# A minibinder against the His10–Arg133 surface of a phosphoesterase

The covered surface of the target, a phosphoesterase from Halobacteroidaceae, consisted mostly of loops. They presented His10, Arg12 and Arg57, a stretch around Ile112, and a run from Ser130 to Arg133, while a helix added Lys87 and Trp88. The site thus mixed positive charges with nonpolar patches.

Target sequence: MKLAVFSDAHGRNENIKEGLKKLPQVDYLLYAGDGVKDLMECEFLSGFEIIAVKGNRDFNAGYPRERIFKVGRKKILLTHGDNYRIKWGIDQLYYRAQELEANIVIFGHTHIRYAQEEQGILFFNPGSISLPRDGEEGSFGLLELEEDRINYKHYNLS

Starting binder, 83 residues: QFGNYPRYAADPEFRRLSDLFYELETLEGFEEIVDEFEENYGDISPARLYYIVASYLEDLPGFSDELEYRFRDLFKEFLRRRQ

The two are predicted to dock like this:
Amino acid sequence: MKLAVFSDAHGRNENIKEGLKKLPQVDYLLYAGDGVKDLMECEFLSGFEIIAVKGNRDFNAGYPRERIFKVGRKKILLTHGDNYRIKWGIDQLYYRAQELEANIVIFGHTHIRYAQEEQGILFFNPGSISLPRDGEEGSFGLLELEEDRINYKHYNLS
Amino acid sequence: QFGNYPRYAADPEFRRLSDLFYELETLEGFEEIVDEFEENYGDISPARLYYIVASYLEDLPGFSDELEYRFRDLFKEFLRRRQ
């Protein structure tokens, strides 16, 4: 199972379209919020299952703040992360992941790429496709779920 | 992990300097504010400074995607001039 991971497009949805050209064919697209309503209206979002949440900038978007779902044997928490004060640290999000028995946590908000395993839980932020704050070009991710293994990678837009 | 955002967000001088970016429209003004940051926070790299400032500014009233795109454009031009 291949999962494309995007976040924080902030209305520049052409960047997601360009990012998808750099990925293999995927089964899922996960979107961690900010600009969710405008994105979900784009015609290029086809050929995969889409799971999205709203972020702190998504007023009246009609999307949940978090999603909990399975892909294969892996339980995934998808959240923007602002509810868990992610700018102040990972602790609140980590406790939520433990409470849910999640294997993977996908978040956004900081516009900073992040990939770290903490006690068997993968925490992954694709960064911002449009407004990176880590000094790099726009970024996104690919997760590959194979048997009991999780492969993950960041990509740059350029 | 997250650039020590909580430390800087609690610092009144950091907030004062960061607020100056909020109304900034010129590269020359941008460079002057960065110089003050370097005087007060000599261990902050430009990339780390951008992250922490943007993270702070996004919580201010009236902050918008358009304002953040402008701030990023100025920062990129600043980096290009200093290479």
């Amino acid at each position: 199972m291949k999962l494309a991971v995007f976040s924080d497009a902030h209305g520049r949805n052409e960047n997601i379209k360009e990012g998808l050209k750099k990925l293999p064919q995927v089964d899922y697209l996960l979107y961690a919020g900010d600009g969710v309503k405008d994105l979900m209206e784009c015609e290029f979002l086809s050929g995969f299952e889409i799971i999205a949440v709203k972020g702190n900038r998504d007023f009246n978007a009609g999307y949940p703040r978090e999603r909990i779902f399975k892909v294969g044997r892996k339980k995934i928490l998808l959240t923007h992360g602002d509810n868990y004060r992610i700018k102040w640290g990972i602790d609140q999000l980590y406790y939520r992941a433990q409470e849910l028995e999640a294997n993977i946590v996908i978040f956004g908000h900081t516009h900073i790429r992040y990939a770290q395993e903490e006690q068997g839980i993968l925490f992954f932020n694709p960064g911002s496709i449009s407004l990176p704050r880590d000094g790099e070009e726009g970024s996104f991710g690919l997760l590959e779920l194979e048997e009991d293994r999780i492969n993950y990678k960041h990509y740059n837009l350029s | 992990q997250f650039g020590n955002y909580p430390r800087y967000a609690a610092d009144p001088e950091f907030r004062r300097l960061s607020d100056l970016f909020y109304e900034l429209e010129t590269l020359e003004g941008f460079e002057e504010i960065v110089d003050e940051f370097e005087e007060n926070y000599g261990d902050i790299s430009p990339a780390r400074l951008y992250y922490i400032v943007a993270s702070y500014l996004e919580d201010l009233p009236g902050f918008s995607d358009e304002l953040e795109y402008r701030f990023r454009d100025l920062f990129k031009e600043f980096l290009r001039r200093r290479q």

None of these binders was made or assayed; all structures and outcomes were computed. At each step, a script made replacements in the parent, meaning the best design up to that point.

## Binder helices 4 and 5 and the nearby loops

Step 1 put alanine in place of Asp65 and tryptophan in place of Tyr69, both on helix 5. The variant was predicted to bind far worse. In the parent, Asp65 hydrogen-bonded to target His10, while Tyr69 lay against target His10, Arg12, Ser130 and Leu131 and hydrogen-bonded to the backbone of Ala9 and His10. The variant could not be placed reliably; a lost polar contact or an oversized ring may have been responsible.

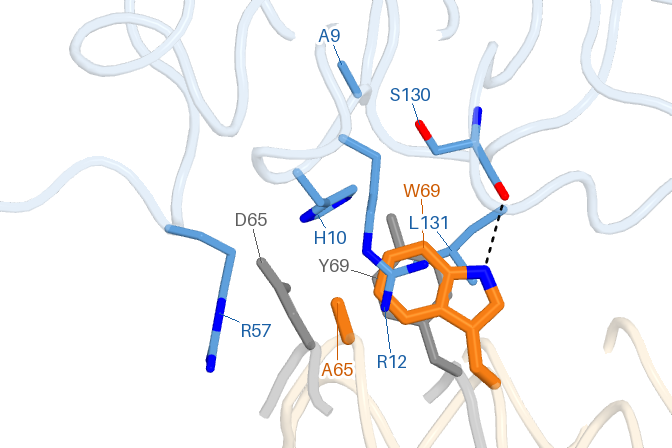
Tryptophan in place of Tyr69 and alanine in place of Asp65 near target His10, Arg12 and Arg57, with old side chains gray, new ones orange and target residues blue. Throughout, dashed lines are the polar contacts of just the one model drawn; the text goes by what most predictions agree on, which may be fewer bonds.

Step 2, with isoleucine in place of Asp59 on helix 4 and proline in place of Tyr69, was strongly disfavored by the calculation. No dependable binding position emerged. Isoleucine could not reproduce the aspartate's salt bridge to target Lys87, and proline removed an aromatic ring and probably disturbed helix 5.

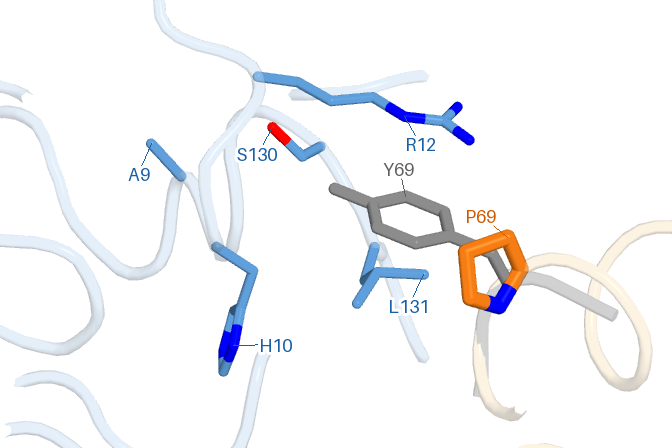
Proline in place of Tyr69, laid onto the parent's pose beside target His10, Arg12 and Leu131.

In step 3, histidine in place of Tyr50 and phenylalanine in place of Glu58, both on helix 4, were predicted to weaken binding. Tyr50 had rested against target Arg133, and Glu58 had formed salt bridges with target Lys87 and Arg133. Both new side chains only grazed the target, suggesting that packing and charge pairing were given up for little return.

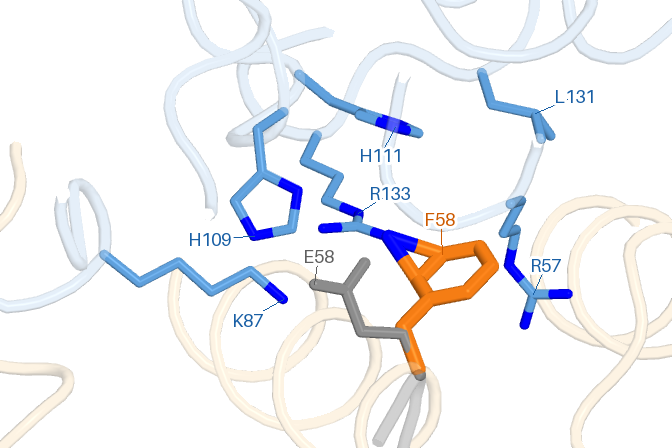
Phenylalanine in place of Glu58, with target Arg57, Lys87 and Arg133.

Step 4 combined histidine in place of Phe2, leucine in place of Asp59 and tyrosine in place of Phe63, giving what was expected to be a weaker binder. In the binder's loops, position 2 moved from target Thr110 to Ile112, Tyr114 and the Arg113 backbone, while position 63 stayed against target Arg57. Target Lys87 lost both its salt bridge to position 59 and a backbone hydrogen bond with binder Ser55, a plausible source of the penalty.

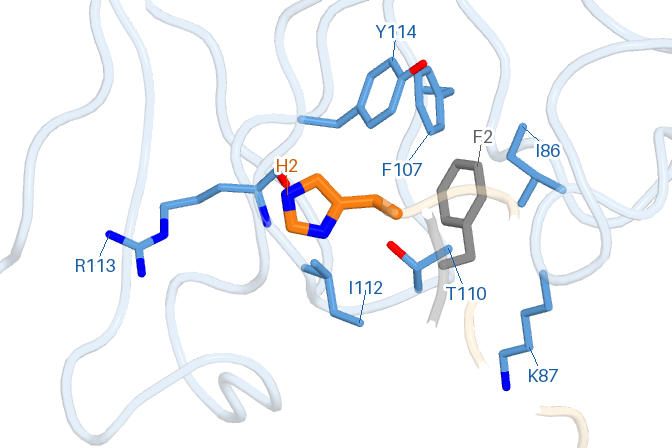
Histidine in place of Phe2, near target Thr110, Ile112, Arg113 and Tyr114.

Phenylalanine in place of Tyr50 and tryptophan in place of Asp59, in step 5, were predicted to destabilize the complex severely. The first removed a hydroxyl from a ring lying on target Arg133, and the second removed a charge partner of target Lys87. The latter was the larger chemical change, but no trustworthy model was available to tell their effects apart.

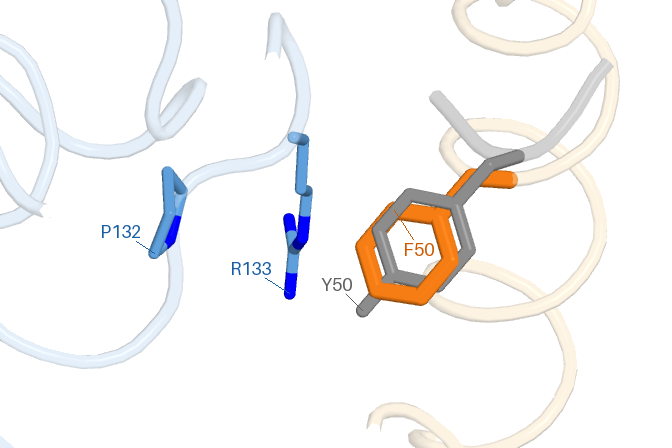
Phenylalanine in place of Tyr50, beside target Pro132 and Arg133.

## The binder's amino-terminal edge and helical face

Step 6 introduced lysine in place of Phe2, phenylalanine in place of Tyr5 on helix 1, and glutamate in place of Asp65. This design was predicted to bind much worse. Phe5 still lay against target Lys87 and Trp88, and Glu65 kept the hydrogen bond to target His10. Lys2, however, left target Thr110 and merely brushed Tyr114, so lost nonpolar packing was one possible cause.

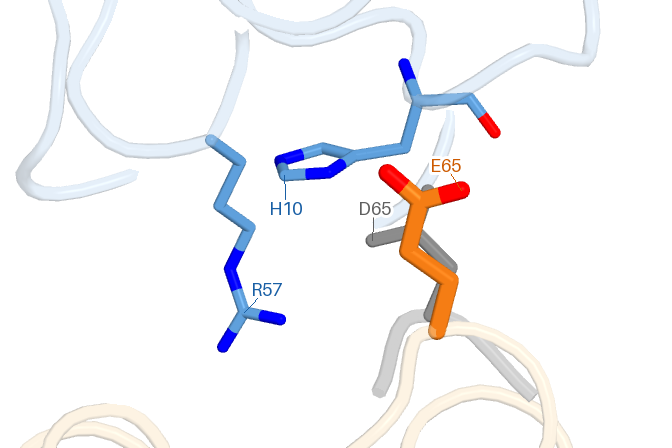
Glutamate in place of Asp65, with target His10 and Arg57.

Step 7 put tryptophan in place of Phe2, glutamate in place of Ser55 on helix 4, and histidine in place of Tyr69. The calculation heavily disfavored the set and gave no convincing complex. The parent's residues had met target Thr110, Lys87 and the patch around His10, respectively, so added bulk or polarity could have hurt at any of these places.

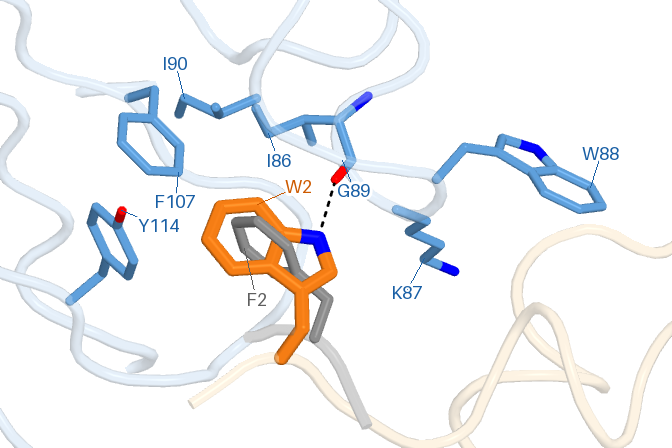
Tryptophan in place of Phe2, near target Ile86, Lys87, Trp88 and Tyr114.

With glutamine in place of Tyr5, phenylalanine in place of Tyr51 and glutamate in place of Arg72, step 8 was expected to give a far weaker binder. Tyr51 on helix 4 had touched target Ile112 and Arg133. Arg72 on helix 5 had lain along target Leu131 and Pro132, hydrogen-bonding to the backbone of Pro132 and Glu136. The new contacts were uncertain, but the charge reversal or the loss of a ring beside target Trp88 may have mattered.

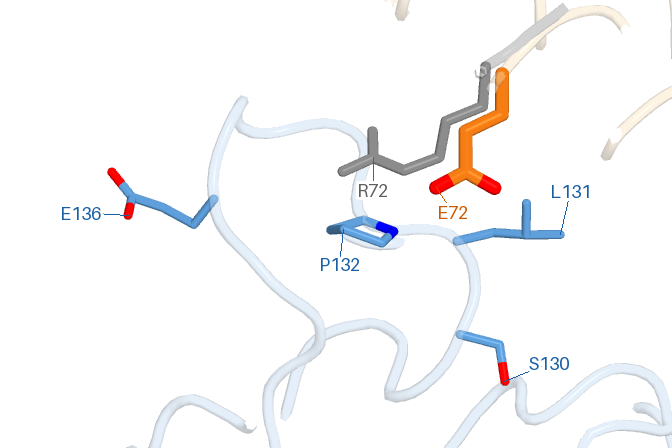
Glutamate in place of Arg72, with target Leu131, Pro132 and Glu136.

Step 9 tried alanine in place of Pro6, proline in place of Asp43 and methionine in place of Ala54, and was predicted to weaken binding. Ala6 on helix 1 still met target Trp88, Met54 on helix 4 still met target Arg133, and loop position 43 had no lasting contact either way. The cost may have been indirect, since binder Ser55 and Asp59 lost their bonds to target Lys87.

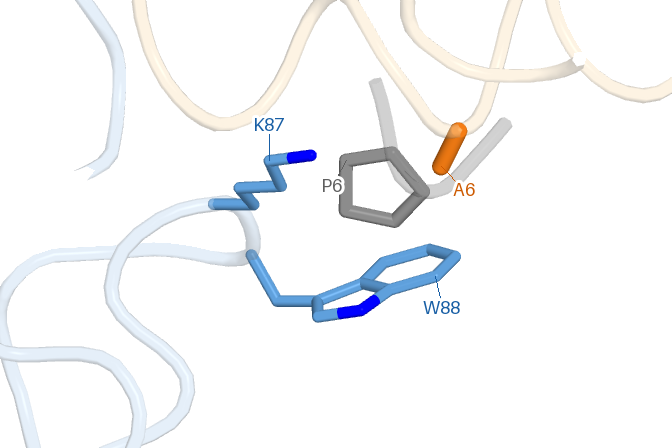
Alanine in place of Pro6, beside target Lys87 and Trp88.

In step 10, aspartate in place of Tyr5 and tryptophan in place of Tyr50 were predicted to destabilize the complex greatly. The binder's position was left unresolved. A short acid would probably cover target Trp88 poorly, and a larger ring might not fit beside target Arg133.

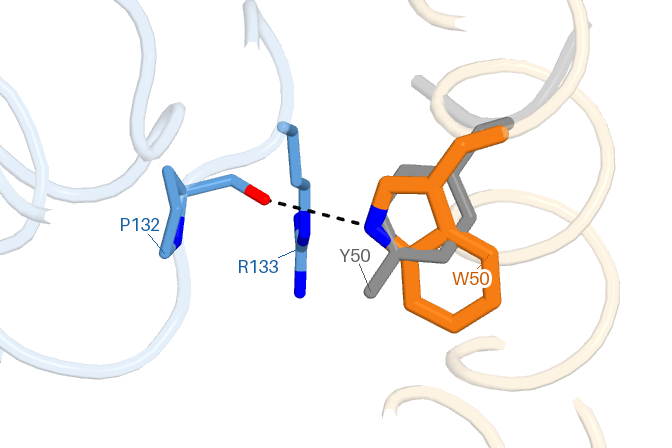
Tryptophan in place of Tyr50, near target Pro132 and Arg133.

## Along target Leu131 and Pro132

Step 11 brought alanine in place of Pro6, lysine in place of Glu68 and leucine in place of Tyr69, and the variant was predicted to bind far worse. Glu68 on helix 5 had touched target Leu131 and formed a salt bridge with target Arg133. With no reliable structure, charge repulsion from the lysine and loss of the flat ring at position 69 remained conjectures.

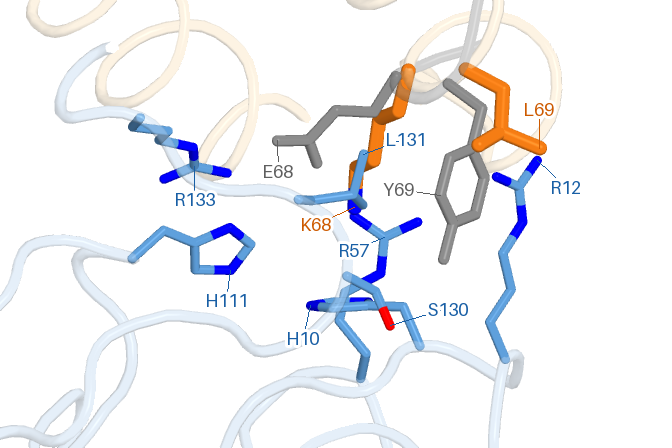
Leucine in place of Tyr69 and lysine in place of Glu68, laid onto the parent's pose near target His10, Leu131 and Arg133.

Leucine in place of Tyr51 and glutamate in place of Tyr69 made up step 12, which the calculation strongly disfavored. The variant had no well-defined position on the target. It lacked the rings that had covered target Ile112 and Arg133 on one side and His10 and Leu131 on the other, which likely cost packing.

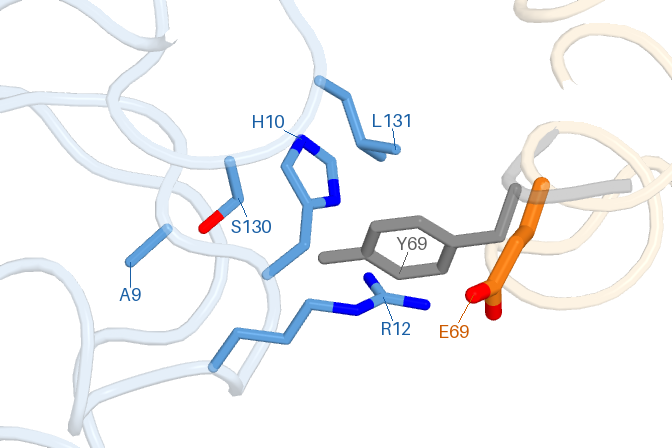
Glutamate in place of Tyr69, with target His10, Arg12, Ser130 and Leu131.

Step 13 put aspartate in place of Ser64 and histidine in place of Arg72. The pair was predicted to strengthen binding, and both replacements entered the new parent. Loop position 64 only skimmed target Arg57, before and after. His72 stayed against target Leu131 and Pro132 but lacked the arginine's hydrogen bonds. The contacts did not explain the gain, although a more negative binder may have suited this basic surface.

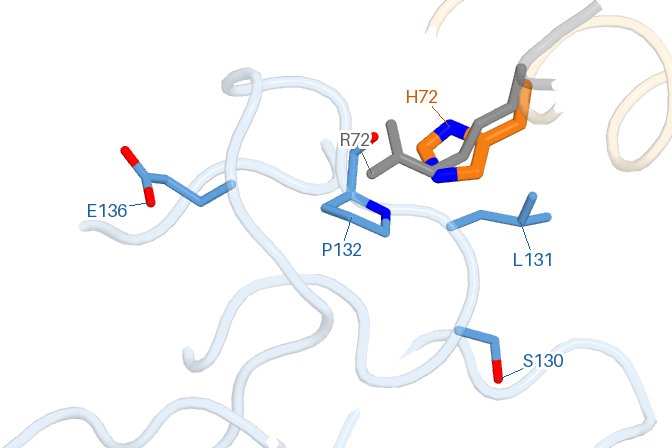
Histidine in place of Arg72, beside target Leu131, Pro132 and Glu136.

## Around target Arg57, Lys87 and Arg133

In step 14, aspartate in place of Pro6 and valine in place of Phe63 were predicted to make the design bind worse. Asp6 remained against target Trp88, and Val63 made a backbone hydrogen bond with target Arg57, which Phe63 scarcely reached in this parent. No lost contact accounted for the result; a charge against the tryptophan ring may have been costly.

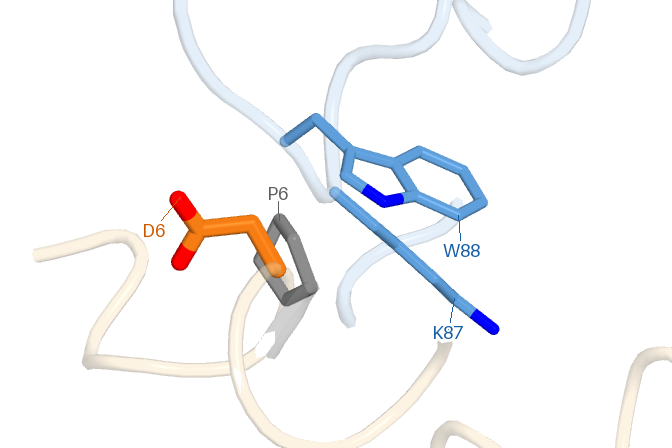
Aspartate in place of Pro6, with target Lys87 and Trp88.

Step 15, with aspartate in place of Ala54 and serine in place of Leu79, was expected to yield a much weaker binder. Asp54 kept the contact with target Arg133 and added a salt bridge to it, while position 79 on helix 5 had no stable target contact before or after. The contacts left this outcome unexplained. Burying a charge or loosening the binder's own fold could have outweighed the bridge.

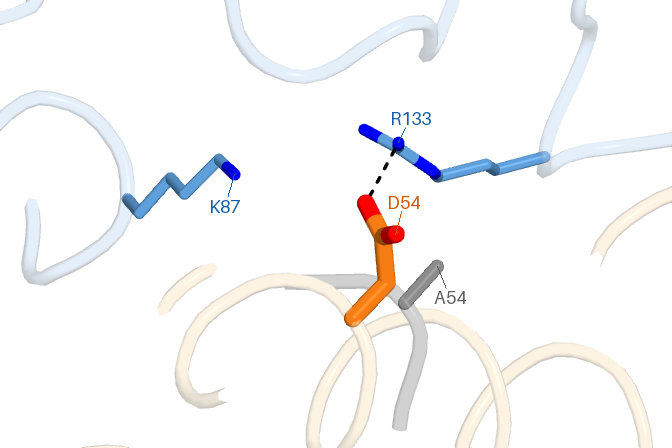
Aspartate in place of Ala54, near target Lys87 and Arg133.

Alanine in place of Asp65 and glutamine in place of Glu68, in step 16, were predicted to weaken binding sharply. In this parent both acids formed salt bridges with target Arg57, with Asp65 also holding target His10 and Glu68 target Arg133. Ala65 made no lasting contact and Gln68 kept only its packing against target Leu131, suggesting that at least one of the acids mattered.

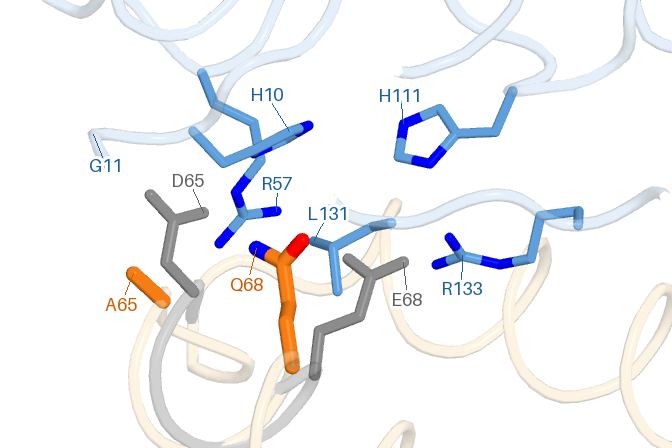
Glutamine in place of Glu68 and alanine in place of Asp65, with target His10, Arg57, Leu131 and Arg133.

Step 17 combined phenylalanine in place of Ser55, phenylalanine in place of Tyr69 and methionine in place of Lys76. The calculation favored the set, and all three were carried forward. Phe55 kept the backbone hydrogen bond with target Lys87 and added packing against target Lys87, Thr110, Ile112 and Arg133. Phe69 retained the tyrosine's packing without its hydrogen bonds, and position 76 on helix 5 had no persistent contact in either design. The added ring at position 55 was a plausible contributor, though it was never tried alone.

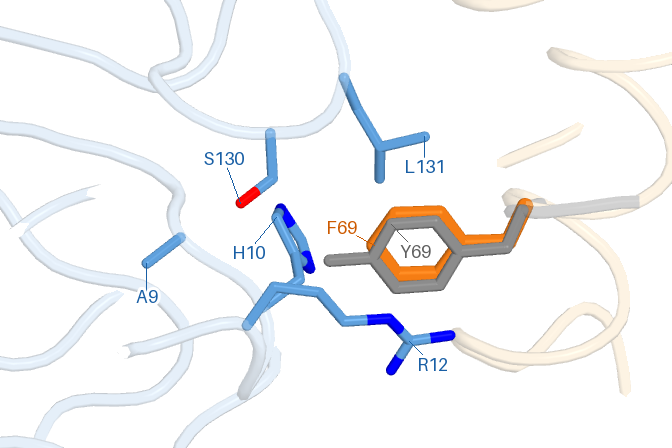
Phenylalanine in place of Tyr69, with target His10, Arg12, Ser130 and Leu131.

## The whole interface

The best design came from step 17 and was predicted to bind far better than the start, from which it differed by Phe55, Asp64, Phe69, His72 and Met76.

Final binder: QFGNYPRYAADPEFRRLSDLFYELETLEGFEEIVDEFEENYGDISPARLYYIVAFYLEDLPGFDDELEFRFHDLFMEFLRRRQ

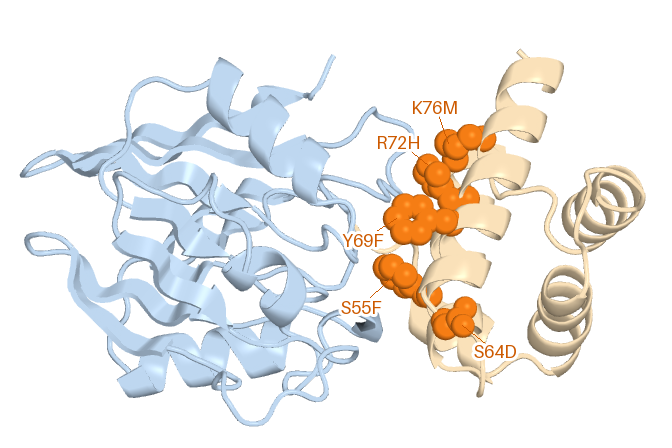
The whole final complex, with the target pale blue, the binder pale orange and side chains that differ from the start as orange spheres.

Because replacements always came in groups, preferences at single positions were inferences. The predictions favored acids at binder positions 58, 59, 65 and 68, facing target Lys87, Arg133, Arg57 and His10. They also favored ring-shaped side chains for packing: binder Phe2, Tyr51 and Phe55 around target Ile112, binder Tyr5 and Pro6 on target Trp88, binder Tyr50 on target Arg133, and binder His72 on target Leu131 and Pro132. At position 69 the retained designs had a six-membered aromatic ring, whose hydroxyl appeared dispensable.

The predictions disfavored sets that neutralized or reversed those acids, put charges at positions 2, 5 or 6, enlarged Ala54, or placed tryptophan, histidine or a nonaromatic residue at position 69. Overall, they favored extending nonpolar packing while keeping the salt bridges to the target's basic residues.